An arginine on a strand of bacterial large ribosomal subunit protein uL24 sits in the site addressed here, with a leucine and a tyrosine nearby and further arginines and lysines spread over the neighboring strands and loops. The starting design is a helical minibinder of 87 residues. Every structure and binding outcome below is computed by a model, and none is measured.

Target: MRRIKRNDQIIVISGKDKGKLGKVLRILDNNYIVVEGINLLKKHKRPNMAAGDPGGILEKEGSIHISNVMIYDAMAGRGSRVGFKEQGNNRKVRYLKTSGESIDL

Starting binder and first incumbent: GEEEESLRRLKTLEYWMEEGNEDIVDRFLDREEEADDIADYMSDREEERLERRVERVSDRIYRYMYRGDEEAVLREIERLEEILENA

Modelled complex:
Amino acid sequence: MRRIKRNDQIIVISGKDKGKLGKVLRILDNNYIVVEGINLLKKHKRPNMAAGDPGGILEKEGSIHISNVMIYDAMAGRGSRVGFKEQGNNRKVRYLKTSGESIDL
Amino acid sequence: GEEEESLRRLKTLEYWMEEGNEDIVDRFLDREEEADDIADYMSDREEERLERRVERVSDRIYRYMYRGDEEAVLREIERLEEILENA
Repeated sequence: MRRIKRNDQIIVISGKDKGKLGKVLRILDNNYIVVEGINLLKKHKRPNMAAGDPGGILEKEGSIHISNVMIYDAMAGRGSRVGFKEQGNNRKVRYLKTSGESIDL
Repeated sequence: GEEEESLRRLKTLEYWMEEGNEDIVDRFLDREEEADDIADYMSDREEERLERRVERVSDRIYRYMYRGDEEAVLREIERLEEILENA
């Protein structure tokens, strides 16, 4: 079961974006994610005049390693480690170790 | 090791997205996310079986992506979708 999933709110715990919050936009691999507003990179986009797109320099989120983030516990006001438990009907869920709140419904 | 392989797969996905294949990459990654979601409702034995099947297909997808074989990538994504539909 993954510790971090799409749409999770995370806090960056190391590196240049330390202390920033963001929503996980995409899981690229077991160890890499893309987070809204984190690791913004400049990209050159080629013009596509058929679609009315002049191109130019755009900012887009780059990948970050999952070791650099924690799930954000809004009740505790800080990053939390993730625990796992089985809920009724064999459903596995994540919970926040700081507050004990379940992440999954 | 696993860290080196993970970085190689990341670079392969990034290359495919830069070459205009974002829709194919999204389709693949969406299916992997679906597999993880389904696994959360399975027994440990069922989850292990699903994970092995998905991993084998995903390994082939990455290898075909590295080789640039778009047709083979699409066939394997369809196989992944069939596995999940029948799970």

The first variant is D26Y+E47W. Binder Asp26, on helix 2, makes a salt bridge and a backbone hydrogen bond with target Arg26, while Glu47, on helix 3, pairs with target Lys92. Predicted binding is reduced, so the start remains the incumbent. Tyr26 rests against the arginine and Trp47 finds no lasting contact. Losing either charge pair could account for the drop.

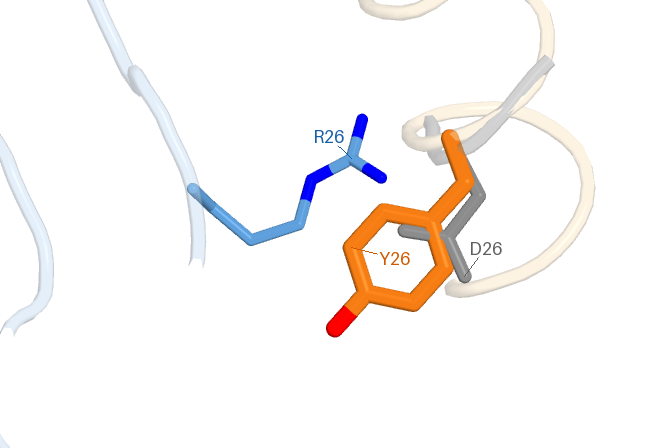
D26Y beside target Arg26, with the old side chain in gray, the new one in orange and the target in blue. Here and below, any dashes link polar atoms that lie close in one sampled model; the description keeps to bonds found in a majority of the models.

E18D+E33D shortens two binder acids: Glu18 on helix 1, paired with target Lys43, and Glu33 on helix 2, paired with target Arg6. This is a better predicted binder and becomes the incumbent. Asp18 keeps its partner, and Asp33 bridges target Arg2 as well as Arg6. Binder Asp36 trades its bridge with target Arg2 for one with Lys5 and bonds to the Arg2 backbone. A closer fit to the target's basic N-terminus may explain the gain, though neither swap is tested alone.

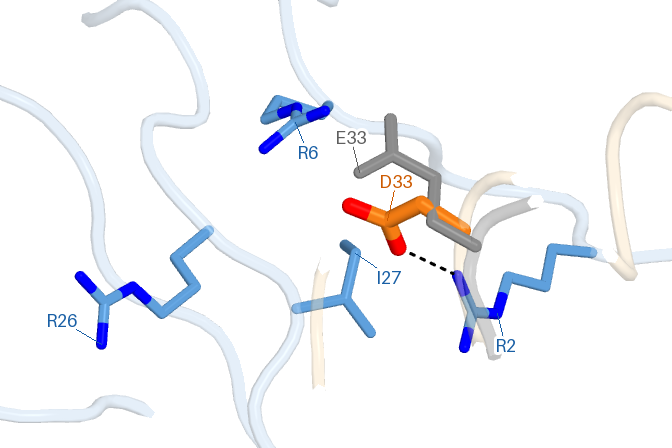
E33D with target Arg2, Arg6, Arg26 and Ile27.

In D26Y+E32A, the binder gives up Asp26, the partner of target Arg26, and Glu32, which only grazes target Arg2 from helix 2. By the model, the variant is far less likely to bind. Tyr26 again lies against the arginine, binder Leu29 loses its contact there, and Ala32 stays marginal. With both tyrosine variants falling behind, the missing salt bridge is the likely cause.

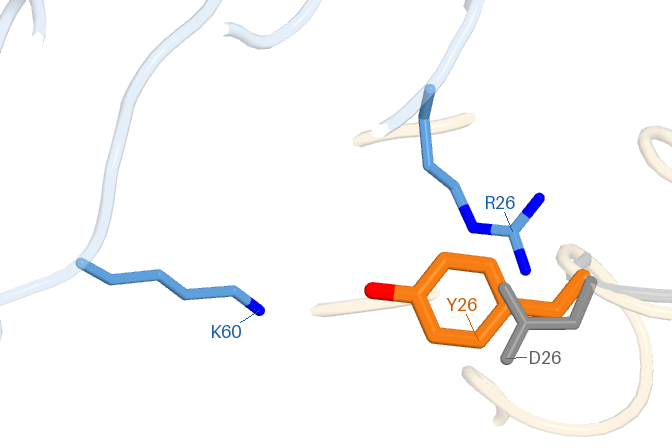
D26Y with target Arg26 and Lys60.

E32K+D36E changes that same binder Glu32 along with Asp36, which holds the backbone of target Arg2 and the charge of Lys5. The result is a poorer predicted binder. Glu36 still touches target Arg2 but makes neither polar link, and Lys32 brings a positive charge close to that arginine. Repulsion, the lost links or both may be responsible.

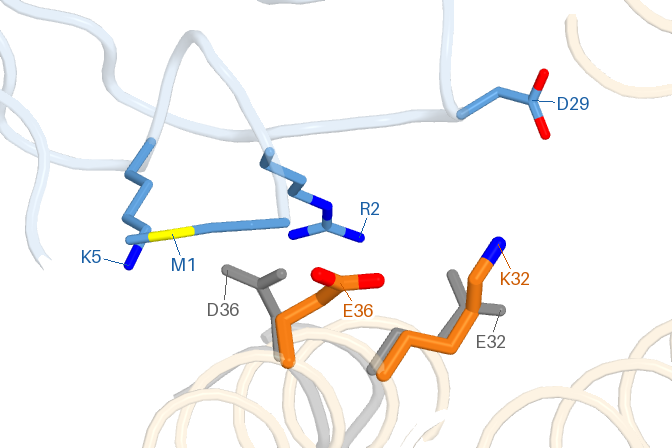
E32K+D36E with target Met1, Arg2, Lys5 and Asp29.

D40S+E47Y replaces binder Glu47, paired with target Lys92, and Asp40 on helix 2. That aspartate touches target Met1, bridges Lys5, sits near the like-charged Asp104 and shares a backbone-to-backbone hydrogen bond with Lys92. The swaps reduce predicted binding. Ser40 keeps only the backbone bond, Tyr47 just brushes target Met1, and the binder shifts, breaking the hydrogen bonds from its Ser6 to target Asp29 and Asn31. The lost charge pairs plausibly help hold the binder in place.

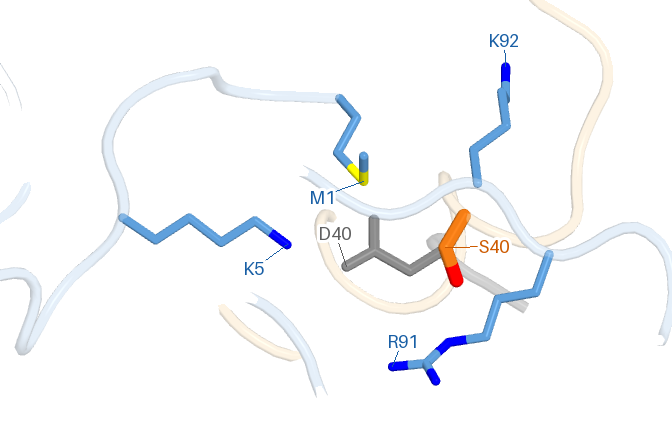
D40S with target Met1, Lys5, Arg91 and Lys92.

Next comes E3M+E47G. Binder Glu3, on helix 1, hydrogen-bonds to target His65, and Glu47 bridges target Lys92. Predicted binding is greatly reduced. In a shifted pose, Met3 leans on target Tyr32, Gly47 has no stable partner, and binder Ser6 again loses its hydrogen bonds. Every variant lacking Glu47 has fared worse, which suggests its charge matters, although each carries a second swap. Glycine may also weaken helix 3.

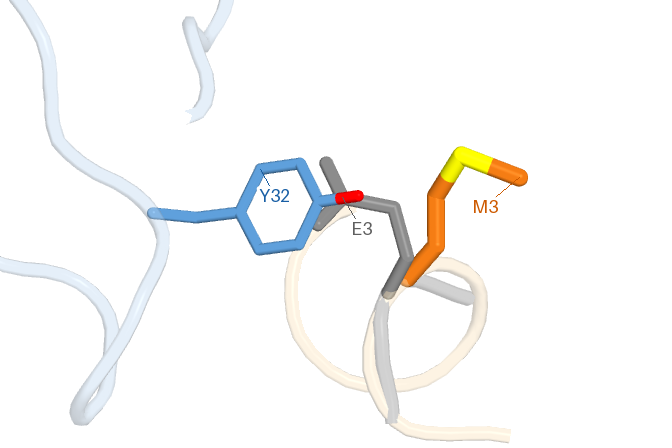
E3M beside target Tyr32, with the old binder laid onto the new pose.

D18N turns binder Asp18, salt-bridged to target Lys43, into a neutral amide of similar size. Predicted binding is essentially unchanged, and the incumbent stays. Asn18 hardly reaches the lysine, so this bridge appears to contribute little.

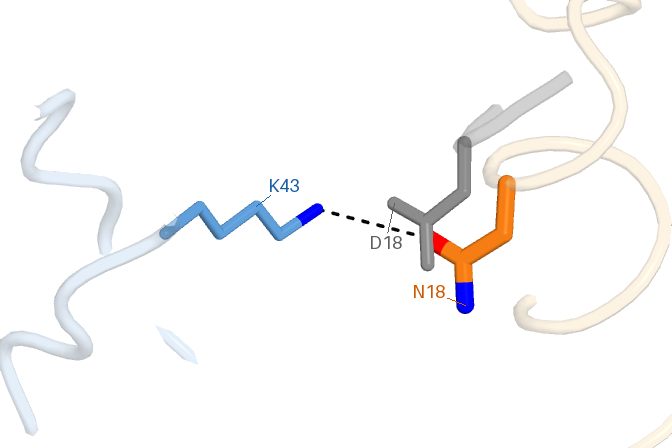
D18N beside target Lys43.

E32L+D36Q returns to binder Glu32, at the fringe of target Arg2, and Asp36, linked to target Arg2 and Lys5. The model finds it about as likely to bind as the incumbent, and it is not kept. Leu32 skims target Ile27 and Leu28, while Gln36 simply lies against Arg2. The binder shifts, its Ser6 exchanging hydrogen bonds for contact with target Tyr32. The links made by Asp36 therefore seem replaceable, hinting that the lysine was the liability in E32K+D36E.

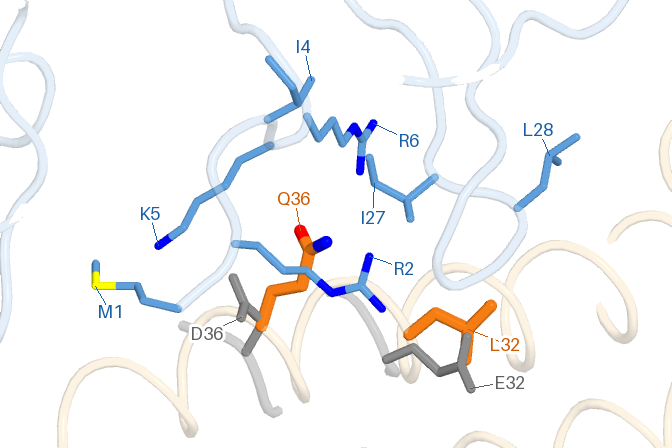
E32L+D36Q with target Arg2, Lys5, Ile27, Leu28 and their neighbors.

S6I+D26Q alters binder Ser6, hydrogen-bonded from helix 1 to target Asp29 and Asn31, and Asp26, bridged to target Arg26. It is a much poorer predicted binder. Ile6 presses against target Leu28, Asp29 and Tyr32, and Gln26 holds nothing steadily. The binder moves, taking its Leu13 off target Leu28. Either swap could do the damage, since each removes a specific polar interaction.

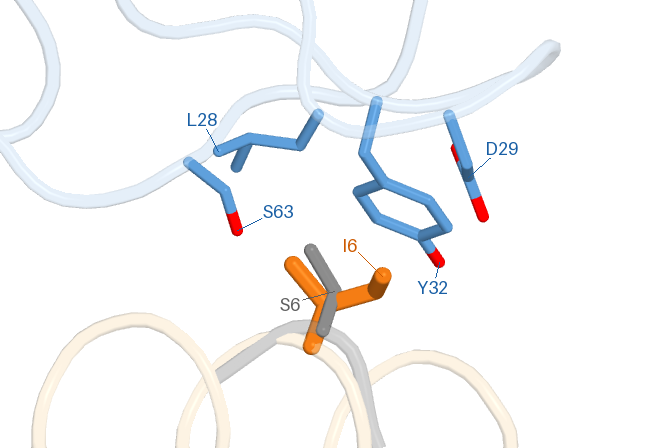
S6I with target Leu28, Asp29, Tyr32 and Ser63, with the old binder laid onto the new pose.

S43N+E51P involves two peripheral binder residues: Ser43, in a loop near target Asn90 and Lys92, and Glu51, on helix 3 near target Met1. Predicted binding is sharply reduced. The model cannot place this binder with confidence, leaving no contacts to interpret. Proline, which lacks a backbone amide hydrogen, may disrupt helix 3, but its effect is not isolated.

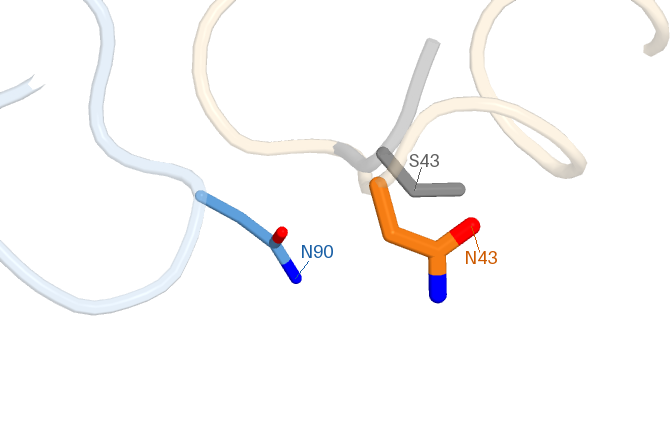
S43N near target Asn90, with the variant laid onto the earlier design's pose.

Y62I replaces binder Tyr62, which makes only glancing contact with target Leu28 and Asp29 from helix 3. Predicted binding is improved, and this variant is the new incumbent. Ile62 itself has no steady contact with the target. Binder Ser6 and Leu7 now lie against target Tyr32, and binder Arg9 bonds to the backbone of target Leu28, while binder Leu29 withdraws from target Arg26 and Leu28. The benefit looks indirect, as if removing the ring lets helix 1 settle.

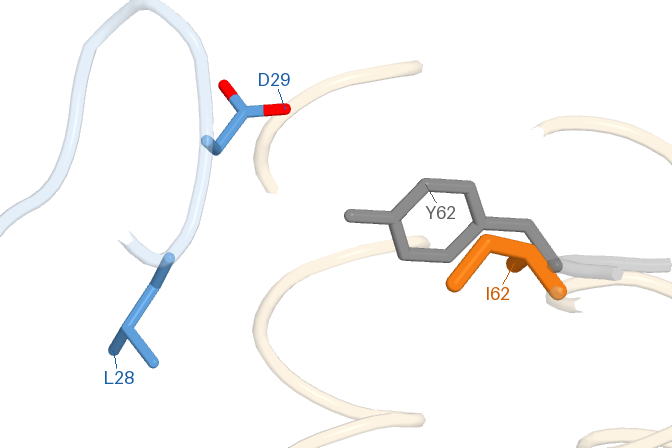
Y62I with target Leu28 and Asp29.

E3S+D40Q swaps binder Glu3, now hydrogen-bonded to target Tyr32, and Asp40, which bridges target Lys5 close to Asp104. There is no real change in predicted binding, so the incumbent holds. Ser3 loses touch with the target, Gln40 keeps the backbone bond to target Lys92 and adds further contact there, and binder Asp37 takes over target Lys5. That handover may be why the acid at position 40 can be spared.

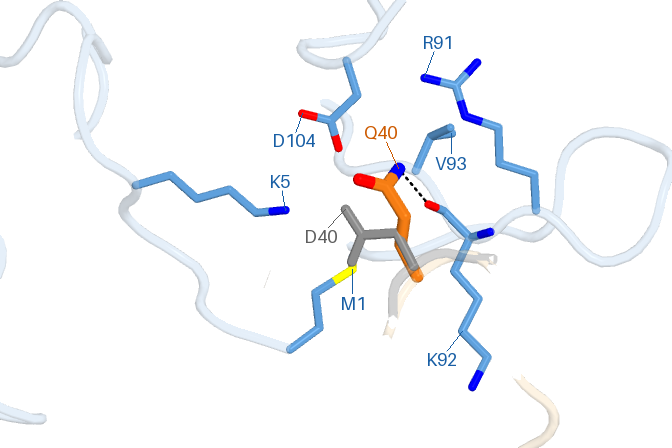
D40Q with target Met1, Lys5, Lys92, Asp104 and their neighbors.

D26E+L29Q lengthens binder Asp26, the partner of target Arg26, and makes a polar residue of Leu29, which sits on helix 2 just within reach of target Ile27 and Leu28. The model rates this variant far less likely to bind. Glu26 makes no lasting contact, Gln29 hydrogen-bonds to the arginine instead, and the pose shifts at the cost of binder Ser6's hydrogen bonds. Position 26 may need the length of aspartate as well as its charge, though L29Q could share the blame.

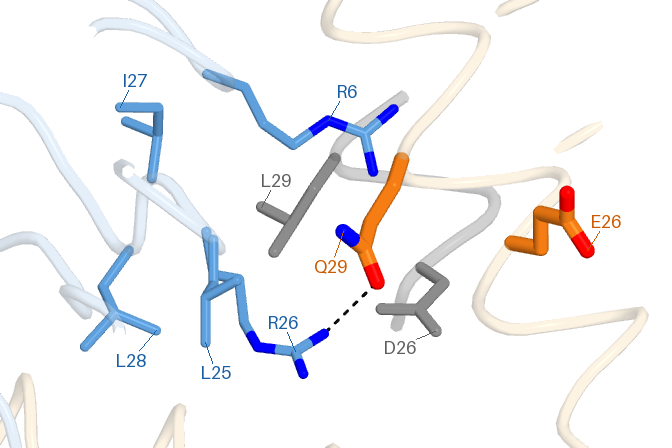
D26E+L29Q with target Arg6, Leu25, Arg26, Ile27 and Leu28.

S6A removes only the hydroxyl of binder Ser6, a residue that bonds to target Asp29 and Asn31 and touches Tyr32. Predicted binding is greatly reduced. Ala6 nestles against target Leu28 and Tyr32, but the hydrogen bonds are gone. Binder Glu3 and Leu7 also lose their links to target Tyr32, and binder Arg9 its bridge to target Asp29. The hydroxyl seems to keep this stretch of helix 1 aligned, although E32L+D36Q, which retains the serine, tolerates another arrangement.

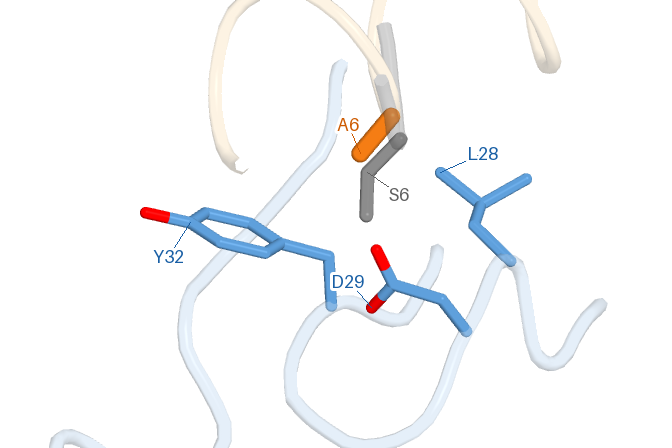
S6A with target Leu28, Asp29 and Tyr32, with the old binder laid onto the new pose.

S6R+D40W puts large side chains in place of binder Ser6, set among target Asp29, Asn31 and Tyr32, and Asp40, linked to target Lys5 and Lys92. A far poorer predicted binder results. No reliable placement emerges, so contacts cannot explain it. Given the sensitivity of position 6, the arginine is the stronger suspect.

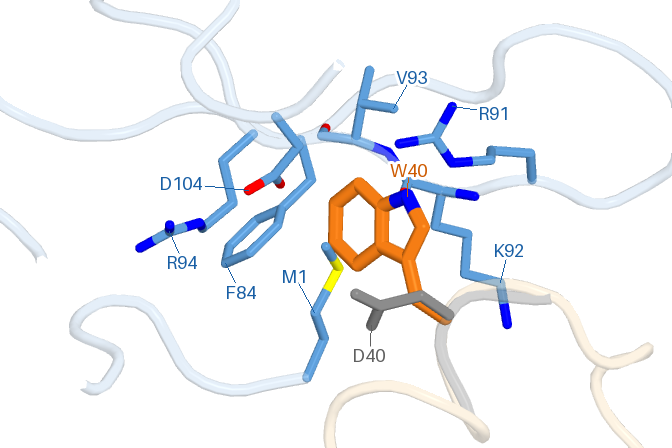
D40W with target Met1, Phe84, Lys92, Asp104 and their neighbors, with the variant laid onto the earlier design's pose.

In E3K+D33Y, the outgoing binder residues are Glu3, bonded to target Tyr32, and Asp33, bridged to target Arg2 and Arg6. This variant is less likely to bind, by the model. Lys3 finds no steady partner, while Tyr33 lies against target Arg6 and Ile27 and bonds to the Ile27 backbone. Binder Ser6 and Arg9 lose some of their contacts too. The ring probably cannot replace an acid between arginines, though the charge reversal on helix 1 may contribute.

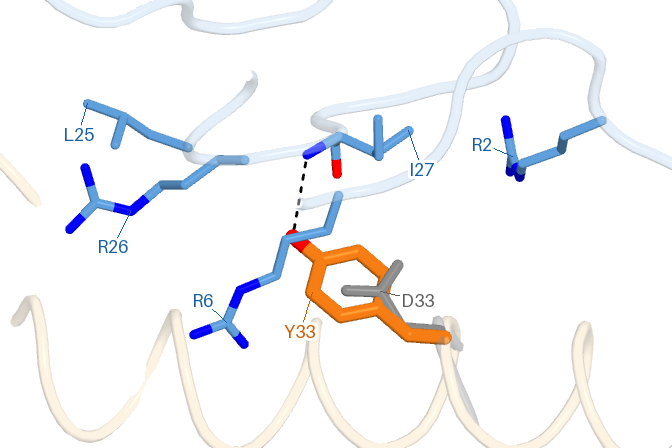
D33Y with target Arg2, Arg6, Leu25, Arg26 and Ile27.

L13A trims binder Leu13, which rests on target Leu28 from helix 1. Predicted binding is reduced by a wide margin. Ala13 no longer holds the target, and binder Ser6 slips off target Tyr32. The leucine likely provides hydrophobic cover for target Leu28 and may also brace the binder's own helices.

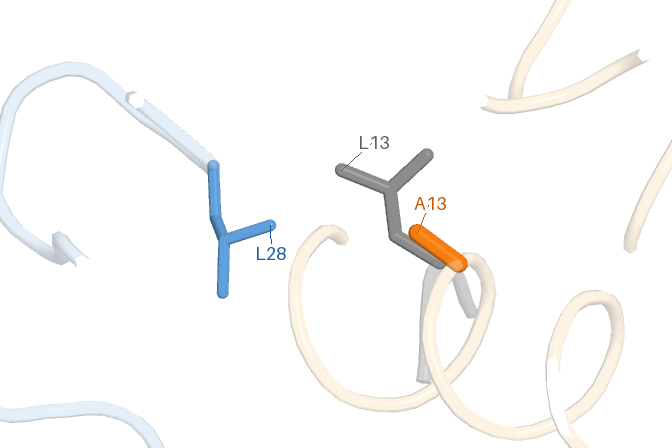
L13A beside target Leu28.

D40Y changes only binder Asp40, with its bridge to target Lys5 and backbone bond to Lys92. Predicted binding stays level, and the swap is not carried forward. Tyr40 keeps the backbone bond, spreads over target Met1, Lys5, Phe84, Lys92, Val93 and Arg94, and bonds to the Arg2 backbone. Binder Asp37 again picks up target Lys5. The contacts do not explain why so broad a footprint brings no gain.

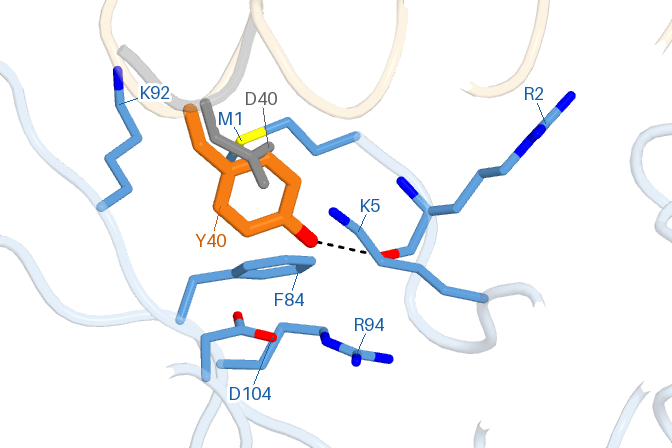
D40Y with target Met1, Arg2, Lys5, Phe84, Lys92, Arg94 and Asp104.

E22H+D40M replaces two acids on binder helix 2: Glu22, which bridges target Arg26 and Lys60, and Asp40, which bridges target Lys5 but lies near Asp104. This is a better predicted binder and takes over as the incumbent. His22 only grazes target Lys60, while Met40 lies against target Met1 and Asp104 and retains the backbone bond to Lys92. Target Arg26 gains a backbone hydrogen bond with binder Asp26, packing from Leu29 and a salt bridge from Asp30. The gain may come from this regrouping or from the methionine's fit. Relief of repulsion alone seems insufficient, since the Gln40 and Tyr40 variants also remove the charge and only draw level.

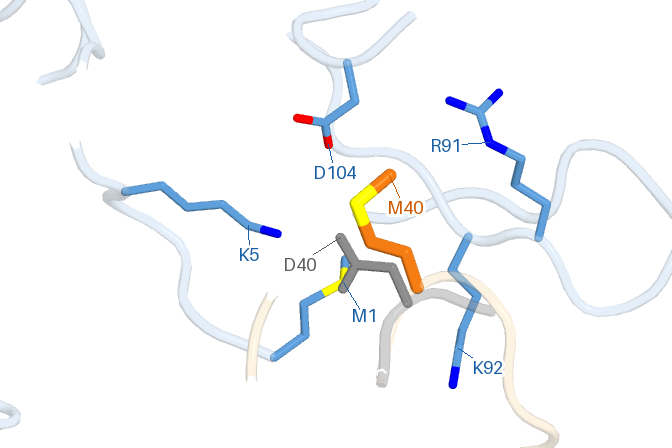
D40M with target Met1, Lys5, Arg91, Lys92 and Asp104.

The best design overall carries E18D+E22H+E33D+D40M+Y62I. It is a far better predicted binder than the start, and its interface is modelled with confidence.

Final binder: GEEEESLRRLKTLEYWMDEGNHDIVDRFLDREDEADDIAMYMSDREEERLERRVERVSDRIIRYMYRGDEEAVLREIERLEEILENA

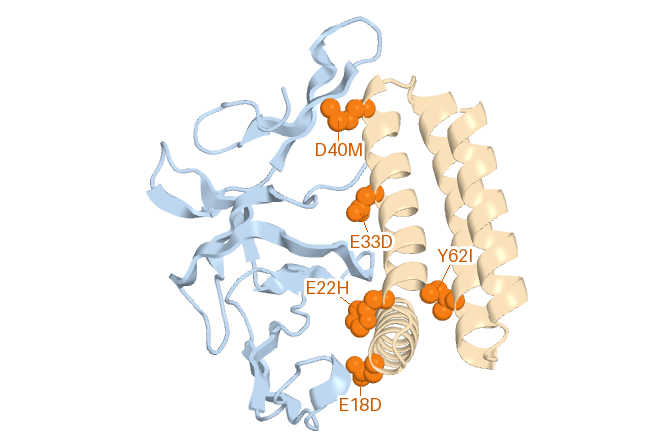
The final complex, with the target in pale blue, the binder in pale orange and the side chains that differ from the start as orange spheres.

The predictions favor a binder whose helix 1 fits the patch around target Leu28, Asp29, Asn31 and Tyr32. The clearest evidence, from single swaps, supports a small hydroxyl side chain at binder position 6 and leucine over alanine at 13, although Leu13 is not among the final design's steady contacts. Binder Leu7 and Leu10 add hydrophobic packing, and Glu3 and Arg9 add polar links. At binder position 62, isoleucine is preferred to tyrosine.

Across the target's basic surface, the model favors well-placed acids: binder Asp26 facing target Arg26, Asp33 between target Arg2 and Arg6, and Glu47 at target Lys92, all inferred from paired swaps. Other salt bridges appear expendable, including those from binder positions 18, 22 and 40. Position 40 keeps its backbone bond to target Lys92 with a range of side chains, and carries methionine in the best design. The predictions argue against replacing binder Ser6 or Asp26, even conservatively, and against trimming Leu13. More tentatively, they disfavor a positive charge beside target Arg2 and proline or glycine within helix 3.